The target was a zinc finger CGNR domain-containing protein from Actinomycetes: MARAGLPENGEVAPDPRPAPPDLEVLRRFVNSDNRFYGVDHLRGEDRGRWFPEVVGLPVDDIDDAGWRRLAVLRDRVRAVVADEDDAMAALAETAQRYPLVLGPSGLASARDDQESAMATTVLVALHAAIQDGRLARLRLCQRPDCQWCYYDTSKNGSARWCSSDPCGDVMKARAYRSRQRAAG

The starting design was a 91-residue minibinder: MSFDEIYIVNLMQAFSLIRDLVEEQGGDIRVTQNGDNFTLYLRVNGNEYRIEILALDKSNGVKKKYRIKMSSEDEDSEEFIELVRRFIRQL

Folding the sequences together gives this model.
Amino acid sequence: MARAGLPENGEVAPDPRPAPPDLEVLRRFVNSDNRFYGVDHLRGEDRGRWFPEVVGLPVDDIDDAGWRRLAVLRDRVRAVVADEDDAMAALAETAQRYPLVLGPSGLASARDDQESAMATTVLVALHAAIQDGRLARLRLCQRPDCQWCYYDTSKNGSARWCSSDPCGDVMKARAYRSRQRAAG
Amino acid sequence: MSFDEIYIVNLMQAFSLIRDLVEEQGGDIRVTQNGDNFTLYLRVNGNEYRIEILALDKSNGVKKKYRIKMSSEDEDSEEFIELVRRFIRQL
């Protein structure tokens, strides 16, 4: 029996501290760009299978341009999580394509296509997380070549790495090797 | 030159080690993924190398068993291949 590991970044021992369900949608969406391995699942051939299996949202009728737009939205959400300058302004500009309406079950997409349904789910989750202050707990690993989005469960919101092993340990080993090479 | 060996390692540590060695020499790395398997395409000092990392088990242990194969058709490849091999063995 073959099984695909999820998430790839934690393949040996995934972080046992998942985010609350609505934040998990955001975290998994951002992590579709796995910068540690250099794999972007929204631009790959398996995106139609990967997205519903990993993010957990149904999808079956998104064309190539739609996937490219979702990848841009993902990048905007990542910038907001990173608290980058002007990130909210850039997100707002991107989000103009995805108008919302108030429906019987709350905010819903004004458009009747799958791309808009997915984008709206992400934007509604993001808005809720901002409003209740929970977005501050979604963070990017501070290791430069990782940047995995994780849920910070530390007491003071002070975790720097998605995990101490290996990201913390790799940084120690990198410093050691650099000192040894300087002798040559 | 090449090596084709089985290691019990943390994948992120092995990948990080390989990336660090490539970047310390100003090289480039490109990665493709198929399921739990990875192929790394390296360019270092004008040479091209290929590394295949094949998952051999699905356990949830801290370290897992991988088959790691590294090769190059370039003539001056032996030194870097042996460097990678030696560093992976120390994990």

The target's site combined a loop bearing F36, Y37, V39 and H41 with a helical stretch from D165 to R181, where nonpolar P166, V170 and A173 lay among charged residues. All structures and outcomes here were predicted by a model, and none was measured. Below, residues belong to the binder unless assigned to the target.

## Candidate 1

Helix 1 received L to N at position 11 and Q to R at position 13. The starting design could not be placed reliably on the target, so the old contacts were unknown. The calculation disfavored the pair and gave no dependable pose to explain why.

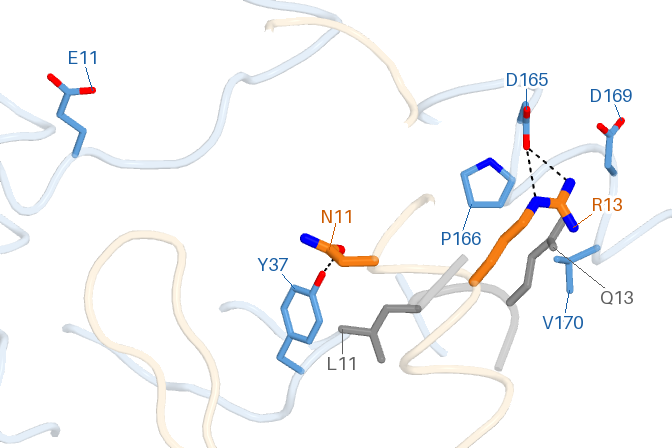
Positions 11 (L to N) and 13 (Q to R) with target Y37, P166 and D169, showing old side chains in gray, new in orange and target residues in blue. Each close-up shows one of several predicted models, with close polar atoms joined by dashes; the text goes by what most predictions agree on, which may be fewer bonds.

## Candidate 2

L to A at position 11 came with D to L at position 20, both in helix 1 and without known partners. This was expected to hurt, and the binder's placement stayed uncertain.

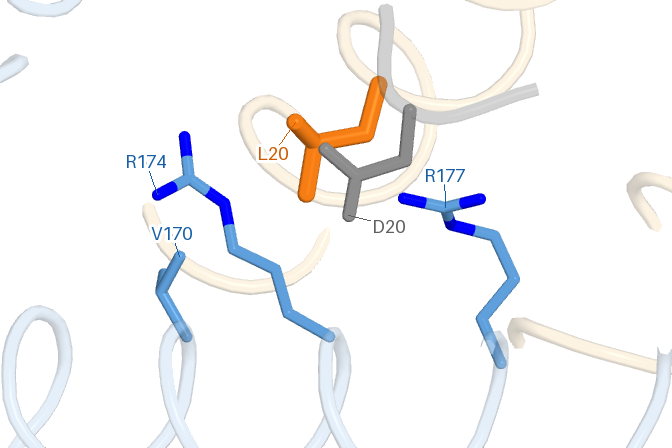
D to L at position 20, with target V170, R174 and R177.

## Candidate 3

The starting design took L to G at position 17 in helix 1 and Q to E at position 33 in strand 2. The result was disfavored. Glycine can destabilize a helix, but no reliable contacts were available to suggest a cause.

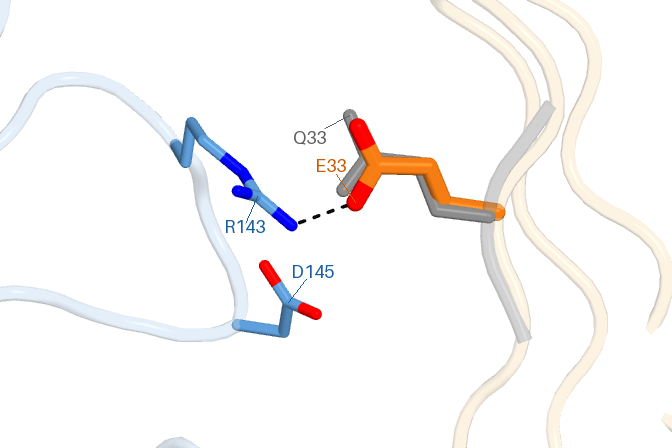
Q to E at position 33, with target R143 and D145 and the old binder overlaid on the new pose.

## Candidate 4

Helix 1 carried Q to L at position 13, R to W at position 19 and D to Q at position 20, alongside K to Q at loop position 58. The set was expected to hurt, again without an interpretable pose.

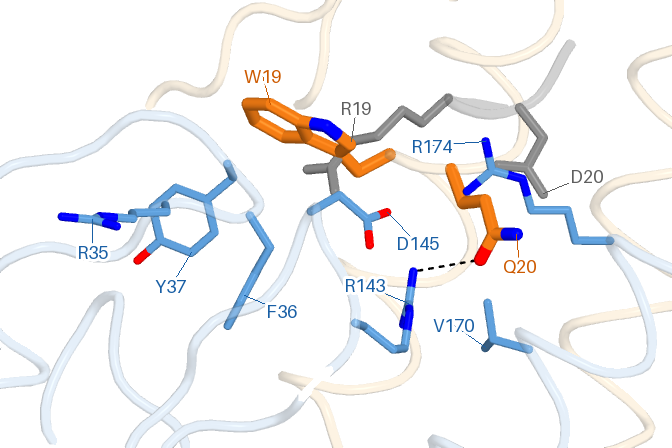
Positions 19 (R to W) and 20 (D to Q), with target F36, D145 and R174.

## Candidate 5

S to A at position 16 in helix 1 accompanied D to P at loop position 36, neither with known contacts. The calculation strongly favored this candidate, which became the running best. A credible pose emerged, with A16 against target V170 and P36 lacking a steady partner. Alanine plausibly suited both the helix and the nonpolar surface, though neither mutation was tested alone.

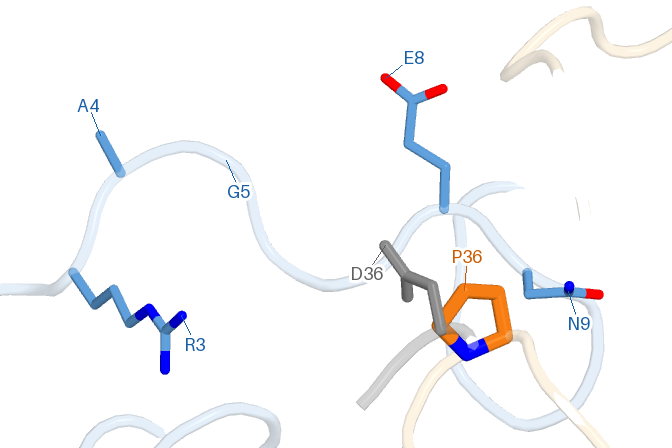
D to P at position 36, with target R3, E8 and N9.

## Candidate 6

The mutations were F to V at position 15 and N to T at position 34. F15 had rested on target F36 and Y37, while N34, in strand 2, grazed target R49. The modelled interface deteriorated. V15 reached only target Y37, T34 had no steady contact, and R19 lost its salt bridge to target D145, although D20 gained contact with target R174. Valine was probably too small to span both rings.

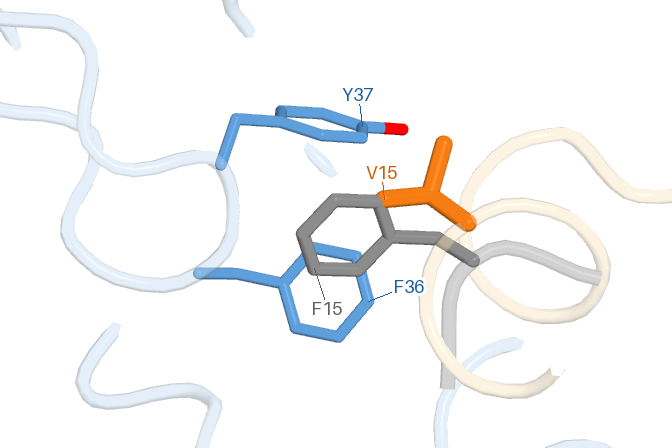
F to V at position 15, with target F36 and Y37.

## Candidate 7

This candidate combined M to Y at position 12, Q to H at position 13, A to I at position 16 and Q to Y at position 90. On the target, M12 had touched F36 and P166, Q13 had met D169, A16 had met V170, and Q90, in helix 2, had brushed Y176 and Q180. The set was strongly disfavored, and the pose became unreliable. Larger side chains may have crowded helix 1's contact face.

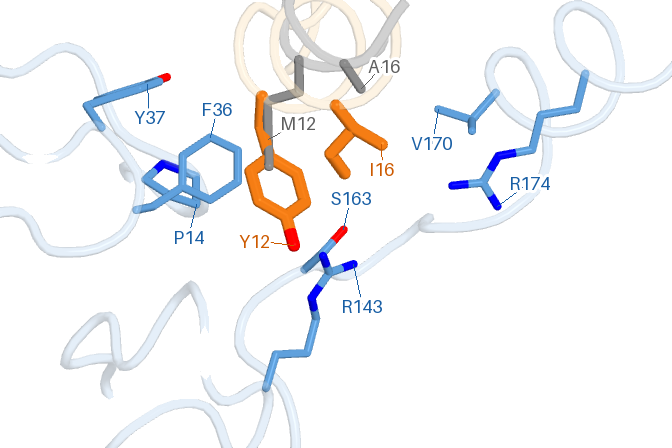
Positions 12 (M to Y) and 16 (A to I), with target F36, Y37 and V170.

## Candidate 8

F to H at position 15 altered the ring lying on target F36 and Y37, while P to D at position 36 replaced an unengaged residue. The modelled interface deteriorated sharply, leaving no trustworthy placement. Histidine may have been too polar for that aromatic patch.

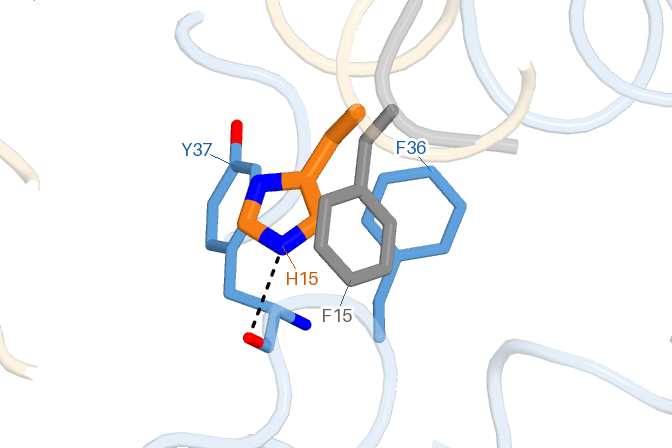
F to H at position 15, with target F36 and Y37.

## Candidate 9

M to Q at position 12 and F to P at position 15 changed two partners of target F36. With them came Q to L at position 33, which had hydrogen-bonded to target H41, and K to R at position 64, unengaged in strand 5. These were expected to hurt badly. No convincing pose remained, perhaps partly because proline disrupted helix 1.

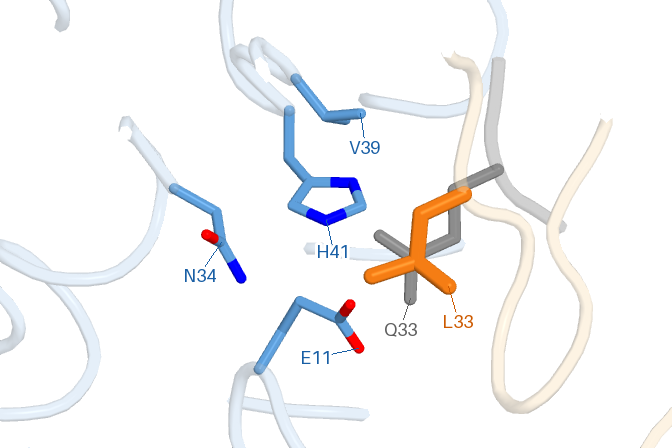
Q to L at position 33, overlaid on the earlier pose, with target V39 and H41.

## Candidate 10

L to A at position 11 was paired with R to W at position 19. L11 had leaned on target Y37, and R19 had bonded to the target's D145 side chain and F36 backbone. The calculation heavily disfavored the pair and could no longer place the binder confidently. Lost nonpolar contact, the lost salt bridge or both could have been responsible.

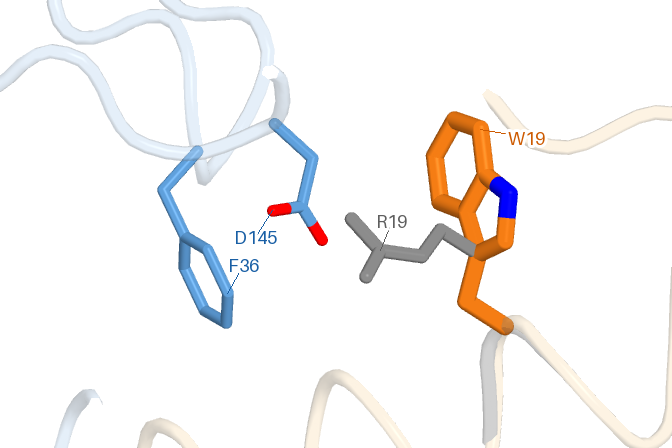
R to W at position 19, overlaid on the earlier pose, with target F36 and D145.

## Candidate 11

Strands 2 and 3 took V to T at position 31, N to E at position 34 and F to L at position 38, while helix 2 took Q to E at position 90. V31 had contacted target V39 and F38 target Y37; the others had made only glancing contacts. The modelled interface improved, and all four were carried forward.

In a shifted pose, T31 kept target V39 and hydrogen-bonded to the backbone of target Y37. E34 formed a salt bridge with target R49, L38 stayed on target Y37, and E90 was unengaged. The new polar bonds may have outweighed the contacts lost by M12 and R19.

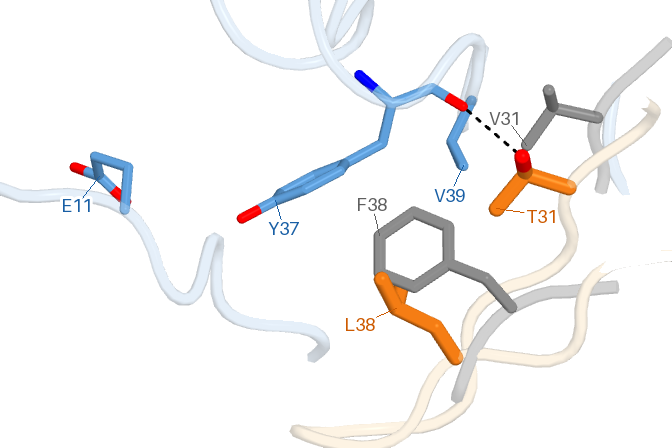
Positions 31 (V to T) and 38 (F to L), with target Y37 and V39.

## Candidate 12

Q to P at position 13 came with F to V at position 87 in helix 2. Q13 had lain against target D169 and V170, and F87 against target R177. Favored by the calculation, this became the running best.

P13 kept both partners, while V87 only skimmed target R177. As the pose moved, N10 hydrogen-bonded to target D169, M12 regained target P166 and A16 reached target F36. Proline is often tolerated in a helix's first turn and may have steadied this one, but its effect was not isolated.

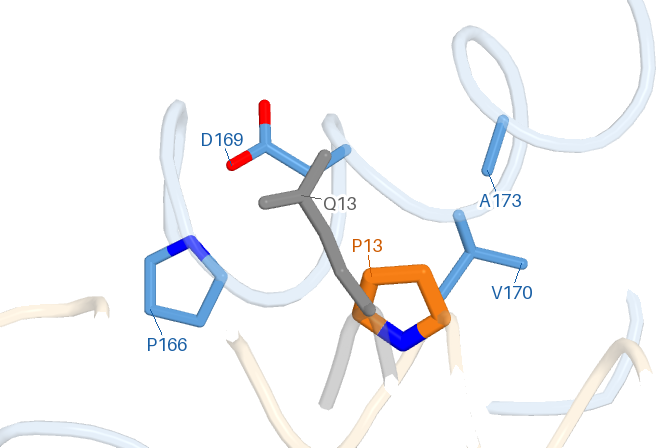
Q to P at position 13, with target P166, D169 and V170.

## Candidate 13

T to G at position 32 in strand 2 and G to D at loop position 35 replaced residues without steady target contacts. They were expected to hurt considerably. D35 met target L6 and the like-charged target D46, and the shifted binder lost the contacts of T31 and Q33 with target V39. Repulsion and a loosened strand were both plausible causes.

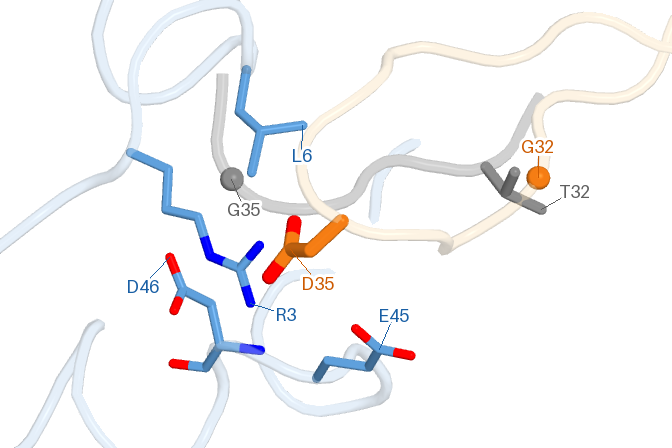
Positions 32 (T to G) and 35 (G to D), with target L6 and D46 and the old binder overlaid on the new pose.

## Candidate 14

The loop mutations P to D at position 36 and N to A at position 60 replaced residues that had grazed target E11 and A13, respectively. The modelled interface held about level, and the running best stayed. A60 was unengaged, and D36 approached the like-charged target E11, perhaps offset by a new salt bridge from K64 to that residue. This hinted that position 36 had not driven the outcomes of candidates 5 and 8.

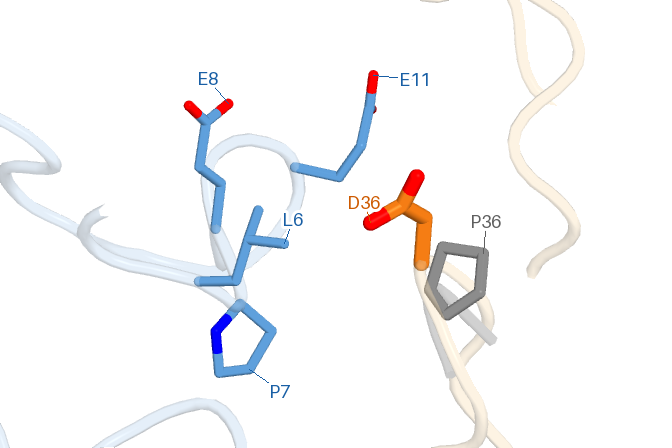
P to D at position 36, with target E8 and E11.

## Candidate 15

Q to N at position 33 joined N to K at position 60. Q33 had contacted target V39 and hydrogen-bonded to target H41, while N60 had brushed target A13. The calculation disfavored the change. The pose shifted, N33 bonded to target D46 instead, and K60 grazed target M1. The shorter amide probably could not reach the old partners.

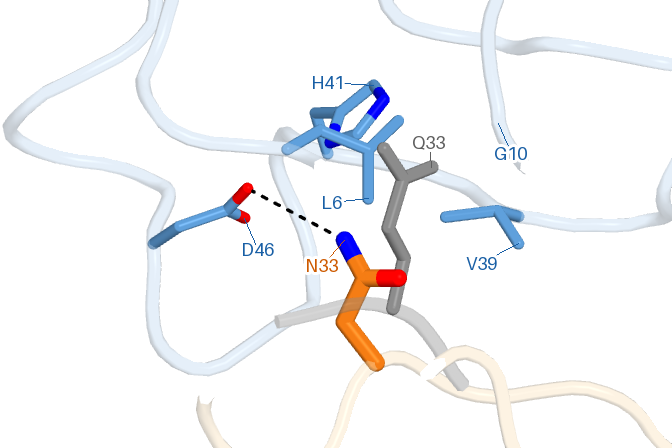
Q to N at position 33, with target V39, H41 and D46.

## Candidate 16

Helix 1 received L to M at position 11 and L to Q at position 17. L11 had touched target Y37, and L17 had nestled against target A173, R174 and R177. The modelled interface deteriorated markedly. M11 kept its partner, but Q17 held none, and P13, A16 and V62 each lost a contact. Leucine likely suited the alanine and the arginines' hydrocarbon stems better than a polar amide did.

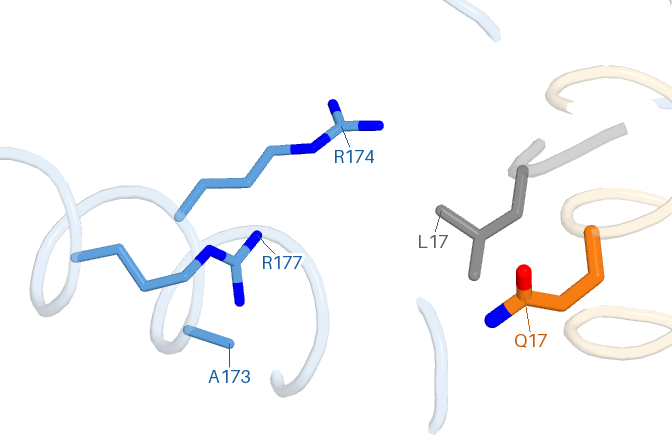
L to Q at position 17, with target A173, R174 and R177.

## Candidate 17

M to E at position 12 was combined with G to L at position 35. M12 had sat against target F36, P166 and C167, whereas G35 was unengaged. The pair was strongly disfavored. In an altered pose, E12 kept target F36 and formed a salt bridge with target R3 but left the other two, and L35 made only faint contacts. The charge pair apparently could not replace methionine's nonpolar fit, though losing glycine may also have mattered.

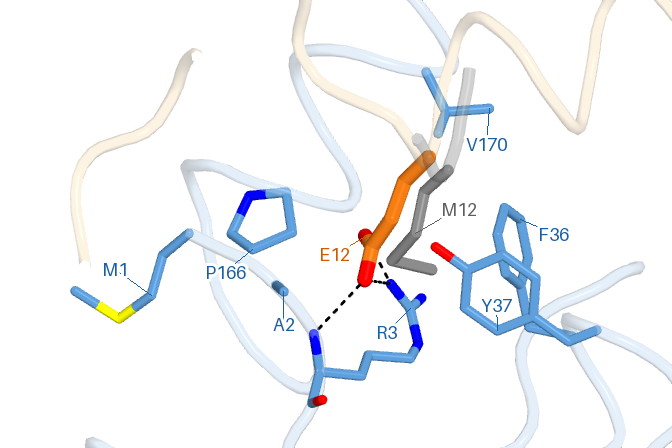
M to E at position 12, with target R3, F36 and P166.

## The best design and what the target wanted

The overall best was candidate 12, strongly favored over the start: MSFDEIYIVNLMPAFALIRDLVEEQGGDIRTTQEGPNLTLYLRVNGNEYRIEILALDKSNGVKKKYRIKMSSEDEDSEEFIELVRRVIREL

It carried P13, A16, T31, E34, P36, L38, V87 and E90, and its interface was predicted with confidence.

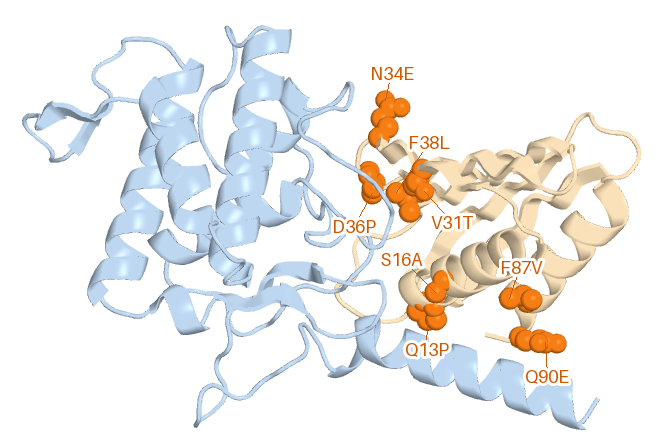
The final complex, with the target pale blue, the binder pale orange and side chains differing from the start as orange spheres.

The predictions favored a nonpolar face on helix 1. L11, M12 and aromatic F15 covered target F36 and Y37, compact P13 and A16 fitted against target V170, and L17 lay on target A173, R174 and R177. Polar residues bordered that face: N10 hydrogen-bonded to target P166 and D169, R19 paired with target D145, and acidic D20 and E24 met the target's helical arginines.

Beyond the helix, the favored design offered a hydroxyl at position 31 to the backbone of target Y37 and a long amide at position 33 to target H41. Nonpolar L38 sat on target Y37, and V62 on target D165 and P166.

Because mutations always came in groups, individual preferences remained inferences. The predictions argued against smaller or polar residues at position 15, polar ones at 12 and 17, extra bulk at 12 and 16, losing the arginine at 19, shortening the amide at 33, and placing an acid beside target D46.